# Sequence changes in a nanobody against a PAS domain-containing protein

The target is a PAS domain-containing protein from *Denitrobaculum tricleocarpae*.

Target sequence: MSDSASWDLADQIAKENFSQLNQLHIDNGVSPPKVVWQPRGRDLQHEQLQFLLAYWKNLSDGDGRVAADEIDPLNMWPALGFVILVDVVEGGEDFRVRVYGSAIAQSVDVDVTGKLISETPWQGVVMDFFYAVYRAVLIRPEPLYTEHEPPADVGVKLWHRLMLPLGGADGKICRVLVGNVPGEWRKPVKDGED

Starting nanobody, the first reference: QVQLVESGGGSVQAGGSLRLSCAASGSISDFGILGWFRQAPGKEREGVAALFVDDGITYYADSVKGRFTVSLDNAKNTVYLQMNSLKPEDTALYYCAAMLPRRRRTGSGGRYDYWGQGTQVTVSA

In silico complex, binder last:
């Protein structure tokens, strides 16, 4: 997908128009994602995500903004292993993984810490989805909850993902705090039994 | 400004129970998050339990879930950690800590603003 098409999709997501996002997934044979702006804690099934949302809200100012330097890894221990910290690169042209939770790395059998999203091994509609939702959070700097299906070769069938914007000194979003938890696992292939 | 003082530590055999208390010198309802941490010799400090003051929601480390309970008594300005079914691996110095909400903080950082001196818990086999 072109950058211009990706930014258009991100703008639609920010305006809560999901029809084109859903059609993109259907056209690629993948279940449409769930996308929820400003989730409540009760909308989140996993206590790790509930904690991250509550933690982020505790740090928010009167405008609903959280500065990136307010985040302390010691305080994220209830979500340990399920956190991703992502830097915004060049105004959202790409994104860099600064922290990749160990439980996530085990689930996908790769550690992408330090890599740009463009340098990750993932391909297909999931990449279009990632760029569109990260860019949507830059356009609409609010908590965003998603459920999406990764590629079939990943053991996770459905990721439950919470995206929490973090601002820099200039008020622009410079980082995203992400909670990423398996919502459903694919049935294991019993190759070792055969 | 605020002082946190832990008590209730001691020695106990495996399977036993202890209740830790953390008394605050100021109003404990002014905080956003209250926490219990522990540090065993030669290990890094780790989170044990957290309590969000506004909604009362609690979180626990996987290693203590189902065995430990954090609670708040606003009238006594005290946070408790009830520790049941104690194991030798629970042996550590236990700290309580309190984090101000953003609206009450003058500096940067979402760290715990106040820490107690710690109370020792020793669990023998």
């Amino acid at each position: 997908m072109s950058d211009s098409a990706s930014w258009d999709l991100a703008d639609q997501i920010a305006k809560e128009n999901f029809s084109q996002l859903n059609q993109l997934h259907i056209d690629n044979g993948v279940s449409p994602p769930k996308v929820v702006w400003q989730p409540r804690g009760r909308d989140l099934q996993h206590e790790q995500l509930q904690f991250l949302l509550a933690y982020w809200k505790n740090l928010s100012d009167g405008d609903g903004r959280v500065a990136a330097d307010e985040i302390d890894p010691l305080n994220m221990w209830p979500a340990l292993g399920f956190v991703i910290l992502v830097d915004v690169v060049e105004g959202g042209e790409d994104f860099r993984v600064r922290v990749y939770g160990s439980a996530i790395a085990q689930s996908v059998d790769v550690d992408v810490t330090g890599k740009l999203i463009s340098e990750t091994p993932w391909q297909g509609v999931v990449m279009d989805f990632f760029y569109a939702v990260y860019r949507a959070v830059l356009i609409r700097p609010e908590p965003l909850y998603t459920e999406h299906e990764p590629p079939a070769d990943v053991g996770v069938k459905l990721w439950h993902r919470l995206m929490l914007p973090l601002g820099g000194a200039d008020g622009k979003i410079c980082r995203v705090l992400v909670g990423n938890v398996p919502g459903e696992w694919r049935k294991p292939v019993k190759d070792g039994e055969d | 400004q605020v002082q946190l003082v832990e008590s209730g530590g001691g020695s106990v055999q495996a399977g036993g129970s202890l209740r830790l208390s953390c008394a605050a010198s100021g109003s404990i309802s002014d905080f956003g998050i209250l926490g219990w941490f522990r540090q065993a010799p030669g290990k890094e400090r780790e989170g044990v339990a957290a309590l969000f003051v506004d909604d009362g929601i609690t979180y626990y480390a996987d290693s203590v879930k189902g065995r430990f309970t954090v609670s708040l008594d606003n009238a006594k300005n005290t946070v408790y950690l009830q520790m049941n079914s104690l194991k030798p691996e629970d042996t550590a110095l236990y700290y309580c800590a309190a984090m101000l909400p953003r609206r009450r903080r003058t500096g940067s950082g979402g760290r715990y603003d106040y820490w107690g001196q710690g109370t020792q818990v020793t669990v023998s086999a």

Residues are numbered sequentially along each chain. All structures and binding effects described here are computational predictions; no experimental measurements were used.

## 1. Pro101Ala

Pro101 sits in CDR3 of the binder, where it only grazes the target's Asn58. The mutation trims the proline ring to a single methyl group.

A quick pass on Pro101Ala suggests that it is neutral for predicted binding, so the reference stays as it is. Ala101 keeps the same faint touch on Asn58, while the binder's Met99 loses its contact with the target's Asn75. The likely reason for the small effect is that residue 101 has little contact to lose.

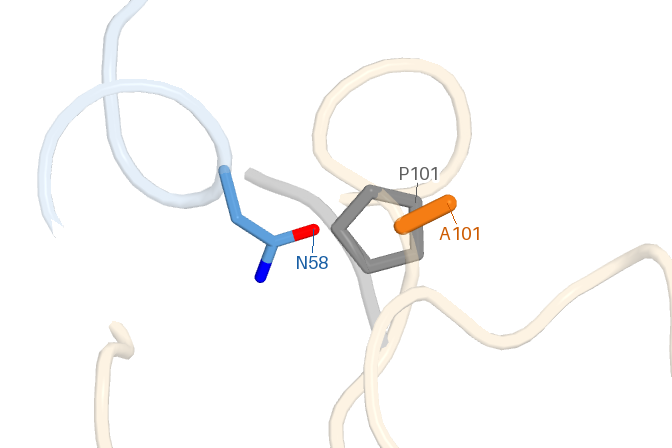
Close-up of Pro101Ala with the target's Asn58; the old side chain is gray, the new one orange and the target blue. Here and below, any dashes link polar atoms that lie close in one sampled model; the text goes by what most predictions agree on, which may be fewer bonds.

## 2. Arg102Tyr

Arg102, also in CDR3, is much more engaged. Its backbone pairs with the backbone of the target's Asn58, its side chain lies against Leu59, Ser60 and Asp61, and its positive charge forms a salt bridge with Glu70. Tyrosine offers an aromatic ring but no charge.

Introduced into the reference, Arg102Tyr produces no net change in predicted binding, and the reference is kept. Tyr102 retains the backbone pairing and the contacts with Leu59, Ser60 and Asp61; only the salt bridge disappears. The retained contacts may be enough to offset the lost charge pair.

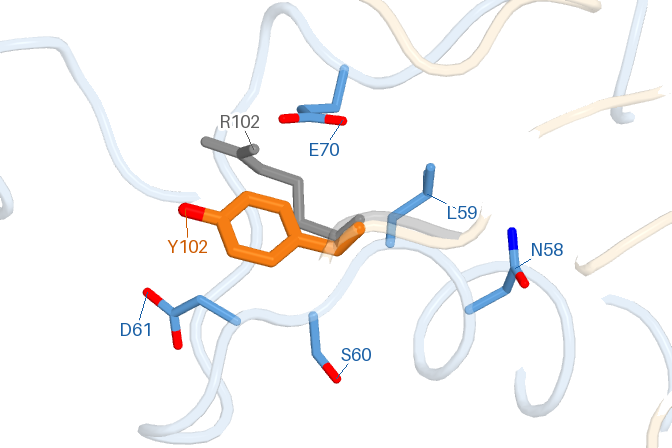
Close-up of Arg102Tyr with the target's Asn58, Leu59, Ser60, Asp61 and Glu70.

## 3. Arg102Ser

The same arginine is now replaced by serine, which is small, polar and uncharged. At stake are the contacts just described: the backbone pairing with Asn58, the packing against Leu59, Ser60 and Asp61, and the salt bridge with Glu70.

The binder with Arg102Ser is predicted to be a hit comparable to the reference, which does not change. Ser102 keeps the backbone pairing, touches Leu59 and Ser60, and uses its side chain to hydrogen-bond to the backbone of Leu59. The salt bridge is gone, as is Met99's contact with Asn75. The new hydrogen bond may partly compensate.

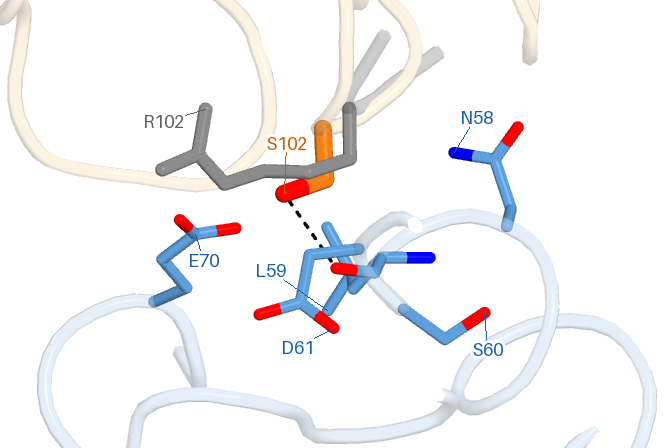
Close-up of Arg102Ser with the target's Asn58, Leu59, Ser60, Asp61 and Glu70.

## 4. Arg105Ile

Arg105 lies further along CDR3 and comes only marginally close to the target's Glu70. Isoleucine removes the positive charge and leaves a greasy, branched side chain.

A quick pass on Arg105Ile suggests neutral predicted binding; the reference stands. Ile105 has no steady contact with the target. The original arginine, despite its favorable charge, probably sits too loosely near Glu70 to contribute much.

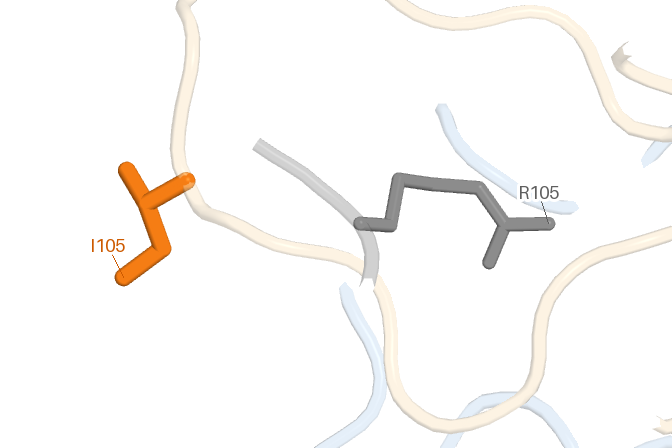
Close-up of Arg105Ile, with the old binder laid onto the new pose; no target residue is close enough to be drawn.

## 5. Phe52Ile

Phe52 is in CDR2, with its ring against the target's Phe51, Ala54 and Tyr55. Isoleucine is also hydrophobic, but smaller and not aromatic.

Introduced into the reference, Phe52Ile produces a predicted gain in binding and becomes the new reference. Ile52 still rests on Phe51 and Ala54, while the contact with Tyr55 passes to the binder's Ile33 in CDR1. A plausible reading is that the smaller side chain suits this hydrophobic patch and leaves room for Ile33 to share it.

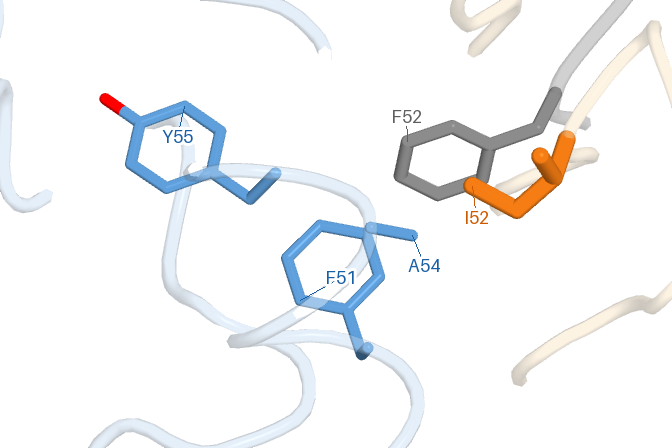
Close-up of Phe52Ile with the target's Phe51, Ala54 and Tyr55.

## 6. Ile57Phe/Arg102Lys

Two mutations arrive together. Ile57, in CDR2, has no steady contact with the target and becomes a larger aromatic residue. Arg102 keeps its positive charge but takes the slimmer lysine form; until now it pairs with Asn58 through the backbone, lies along Leu59, Ser60 and Asp61, and bridges to Glu70.

The binder with Ile57Phe/Arg102Lys is predicted to be a stronger hit than the reference and replaces it. Phe57 now lies against the target's Arg42. Lys102 preserves the backbone pairing, the packing and the salt bridge, and adds packing against Glu70. The binder's Tyr59 also gains contact with Gln50. The added contacts may explain the gain, but the two mutations are not separated, so neither can be credited alone.

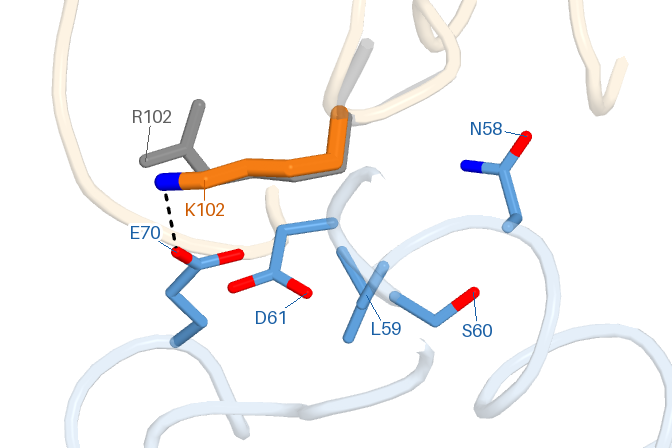
Close-up of Arg102Lys with the target's Asn58, Leu59, Ser60, Asp61 and Glu70.

## 7. Leu100Phe

Leu100 in CDR3 meets the target through its backbone, which hydrogen-bonds to Asn58. Phenylalanine enlarges the side chain and makes it aromatic.

A quick pass on Leu100Phe suggests neutral predicted binding, and the reference is retained. The backbone hydrogen bond to Asn58 persists, and Phe57 gains contact with Gln50. Since the bond at position 100 does not involve the side chain, exchanging that side chain probably matters little.

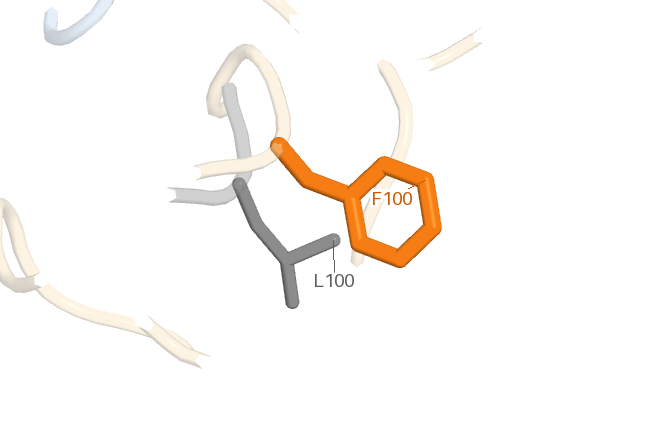
Close-up of Leu100Phe; no target residue is close enough to be drawn.

## 8. Pro101Leu

Position 101 returns, this time with a larger hydrophobic side chain. Pro101 still makes only slight contact with Asn58.

Introduced into the reference, Pro101Leu produces no net change in predicted binding and is not carried forward. This happens despite a longer list of contacts: Leu101 reaches Asn58 and Asp61, Lys102 forms a salt bridge with Asp63 and a side-chain hydrogen bond to the backbone of Arg65, and the binder's Arg103 pairs with Asp61. The contacts do not explain why these additions bring no gain.

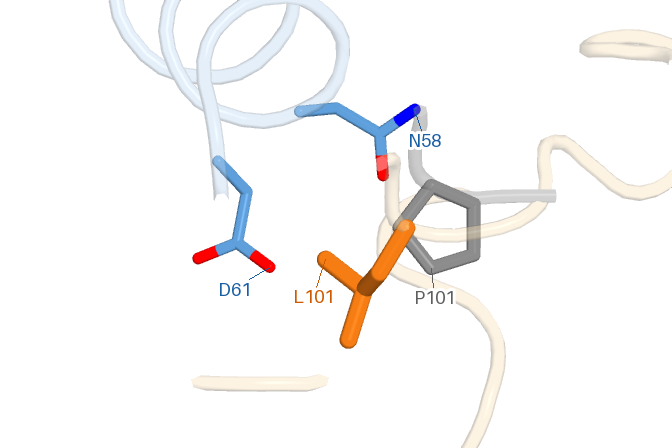
Close-up of Pro101Leu with the target's Asn58 and Asp61.

## 9. Val53Thr

Val53 belongs to CDR2 but has no steady contact with the target. Threonine has a similar size and adds a hydroxyl group.

The binder with Val53Thr is predicted to be a hit comparable to the reference, which remains in place. Thr53 makes no steady contact either. A modest change in polarity away from the target would be expected to have little effect.

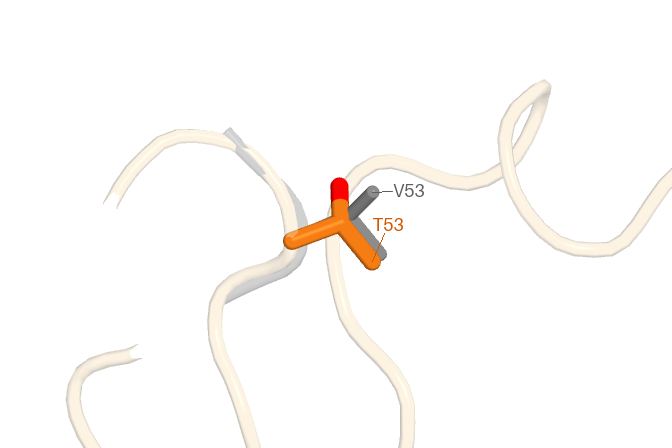
Close-up of Val53Thr; no target residue is close enough to be drawn.

## 10. Ile33Thr

Ile33 in CDR1 now touches the target's Phe51, Tyr55 and Asn58. Threonine is also branched, but it is smaller and carries a polar hydroxyl group.

A quick pass on Ile33Thr suggests that it hurts predicted binding severely; the reference is kept. The model no longer settles on a reliable placement of the binder, so contacts for Thr33 cannot be read. The loss of hydrophobic surface beside Phe51 and Tyr55 is a likely cause.

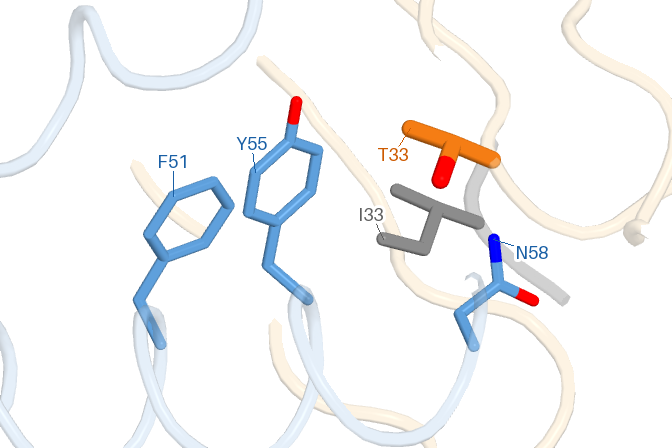
Close-up of Ile33Thr with the target's Phe51, Tyr55 and Asn58.

## 11. Phe57Leu/Lys102Trp

Both positions from trial 6 change again. Phe57 lies against Arg42, and Lys102 combines its backbone pairing to Asn58 with packing on Leu59, Ser60, Asp61 and Glu70 and a salt bridge to Glu70. Leucine removes the aromatic ring at 57; tryptophan replaces charge with bulk at 102.

Introduced into the reference, Phe57Leu/Lys102Trp produces a predicted loss in binding and is set aside. Leu57 has no steady target contact. Trp102 keeps the backbone pairing and the packing on Leu59, Ser60 and Asp61, but loses both contacts with Glu70. The missing charge pair and the missing aromatic contact are both candidates, and this trial cannot tell them apart.

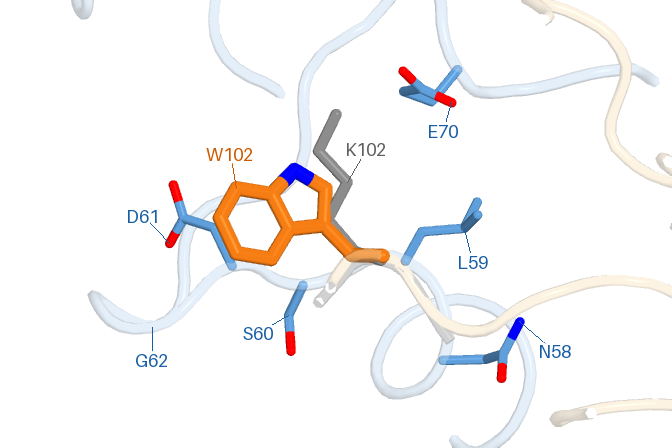
Close-up of Lys102Trp with the target's Asn58, Leu59, Ser60, Asp61, Gly62 and Glu70.

## 12. Gly32Phe

Gly32, next to Ile33 in CDR1, just brushes the target's Asn58. Phenylalanine places a large aromatic side chain there.

The binder with Gly32Phe is predicted to be a hit comparable to the reference, which is unchanged. Phe32 lies against Tyr55 and Asn58, and Ala50 gains contact with Trp77. In exchange, Ile33 loses Tyr55 and Asn58, and Ile52 loses Ala54. The new ring probably takes over surface its neighbors already cover.

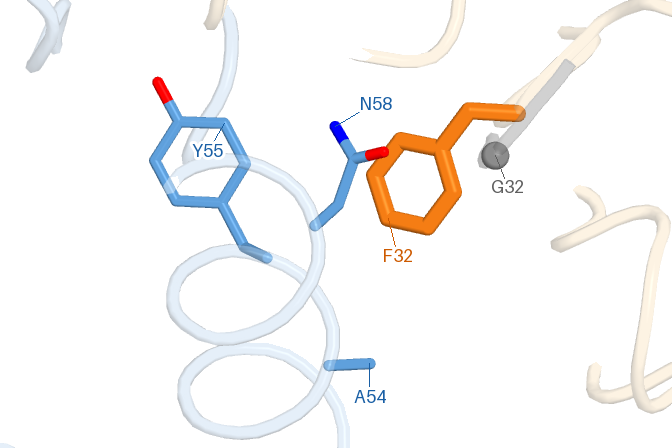
Close-up of Gly32Phe with the target's Ala54, Tyr55 and Asn58.

## 13. Gly110Trp

Gly110 in CDR3 works entirely through its backbone, which hydrogen-bonds to the target's Tyr55 and Asn75 and pairs with the backbone of Glu70. Tryptophan puts the largest natural side chain at this spot.

A quick pass on Gly110Trp suggests a large loss in predicted binding, and the reference stays. Trp110 gains packing on Leu59 and keeps the bond to Asn75, but those to Tyr55 and Glu70 vanish. The bulky side chain probably prevents the close backbone approach that glycine permits.

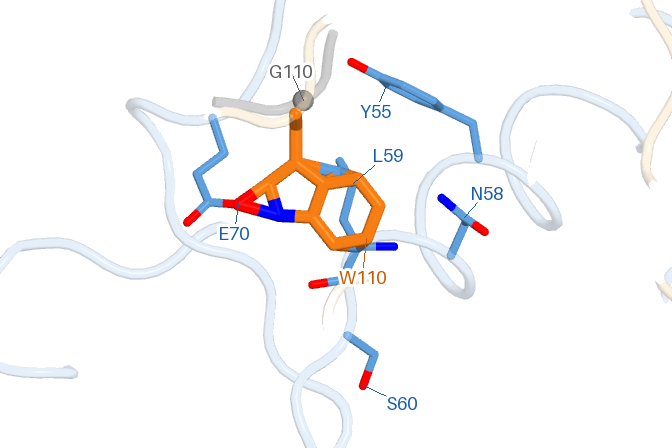
Close-up of Gly110Trp with the target's Tyr55, Asn58, Leu59, Ser60 and Glu70.

## 14. Ala50Gly

Ala50 in CDR2 makes slight contact with the target's Phe51 and Trp77. Glycine removes its methyl group.

Introduced into the reference, Ala50Gly produces no net change in predicted binding, so the reference holds. Gly50 has no steady contact. Around it, Phe57 gains Gln50 and Phe51, and Tyr59 gains Trp77 but loses Glu47 and Gln50; Phe37 loses Trp77. These gains and losses may roughly cancel.

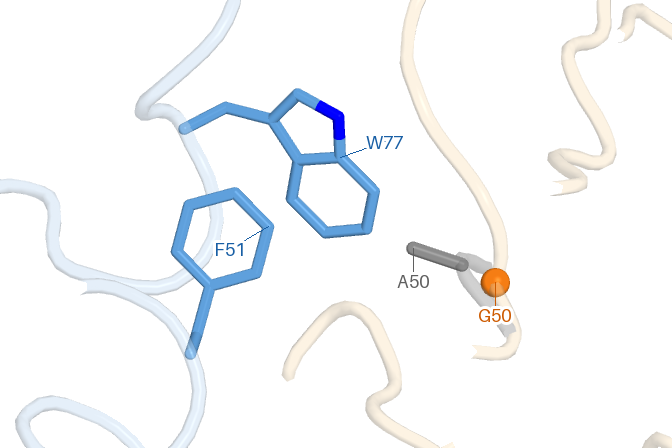
Close-up of Ala50Gly with the target's Phe51 and Trp77.

## 15. Tyr112Trp

Tyr112, near the end of CDR3, is only lightly in touch with the target's Asn75 and Trp77. Tryptophan keeps the aromatic character and adds size.

The binder with Tyr112Trp is predicted to be a stronger hit than the reference and takes its place. Trp112 settles firmly against Asn75, although Lys102 loses its salt bridge with Glu70. The larger aromatic surface is the likely source of the gain.

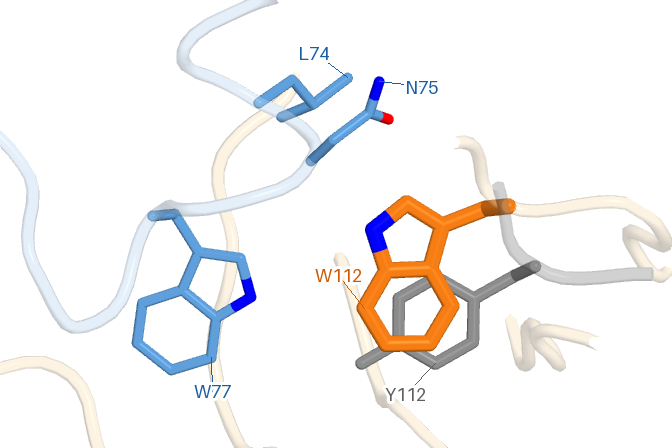
Close-up of Tyr112Trp with the target's Leu74, Asn75 and Trp77.

## 16. Ser108Trp/Gly110Asn

Two CDR3 positions change together. Ser108 lies against the target's Ala68 and Asp69 and hydrogen-bonds to Asp69; Gly110 hydrogen-bonds through its backbone to Tyr55 and Asn75. Tryptophan brings bulk to 108, and asparagine brings a polar side chain to 110.

A quick pass on Ser108Trp/Gly110Asn suggests a large loss in predicted binding; the reference is retained. Neither new residue has a steady target contact. Phe57 regains Arg42, Lys102 regains its bridge to Glu70, and the binder's Asp62 no longer sits near the like-charged Glu47, yet none of this rescues the design. Added size at two closely fitted positions is a plausible cause, with the share of each unresolved.

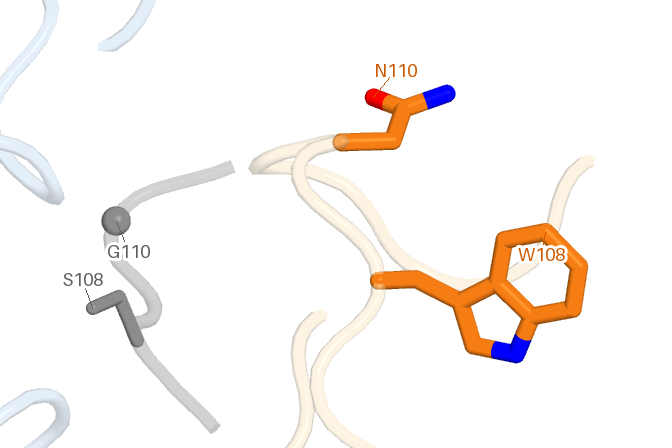
Close-up of Ser108Trp/Gly110Asn, with the old binder laid onto the new pose; no target residue is close enough to be drawn.

## Final design

The best design overall is the reference from trial 15, carrying Phe52Ile, Ile57Phe, Arg102Lys and Tyr112Trp. Its predicted binding is far better than that of the starting nanobody, and its modelled interface is confident.

Final sequence: QVQLVESGGGSVQAGGSLRLSCAASGSISDFGILGWFRQAPGKEREGVAALIVDDGFTYYADSVKGRFTVSLDNAKNTVYLQMNSLKPEDTALYYCAAMLPKRRRTGSGGRWDYWGQGTQVTVSA

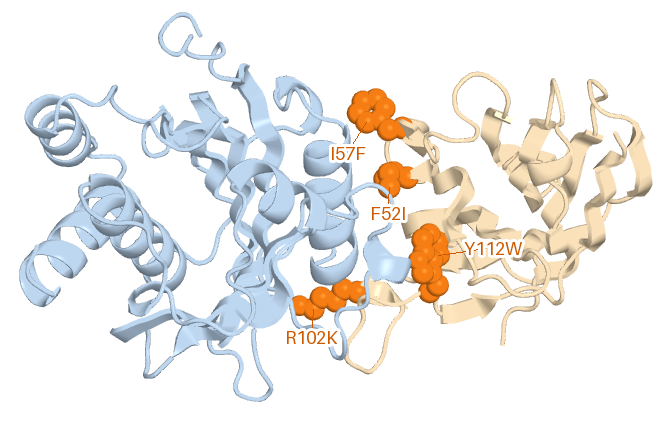
The whole final complex, with the target in pale blue, the binder in pale orange and the side chains that differ from the start as orange spheres.

## What this target wants from a binder

The predictions favor a compact hydrophobic contact on the target's Phe51, Ala54 and Tyr55. Isoleucine serves well at binder positions 33 and 52; polar threonine at 33 is strongly disfavored, and phenylalanine at 52 is weaker than isoleucine. Near Asn75, a large aromatic residue at 112 is favored, with tryptophan ahead of tyrosine.

The target's acidic residues, among them Glu47, Asp63 and Glu70, suit positive charge. In the final model Lys65 pairs with Glu47 and Lys102 with Asp63. The evidence at 102 is qualified: tyrosine and serine match arginine in the starting design, while lysine is favored, and tryptophan disfavored, only alongside changes at 57. Phenylalanine at 57 carries the same doubt.

Position 110 favors glycine, whose backbone meets Tyr55 and Asn75. Tryptophan there is costly by itself; asparagine is tested only together with Ser108Trp, so the case for a small serine at 108 remains tentative.

The substitutions tried at 32, 50, 53, 100, 101 and 105 change little, and even extra contacts from leucine at 101 bring no predicted gain. What to avoid, then, is bulk at 110, polarity at 33, and counting contacts as if each one must improve binding.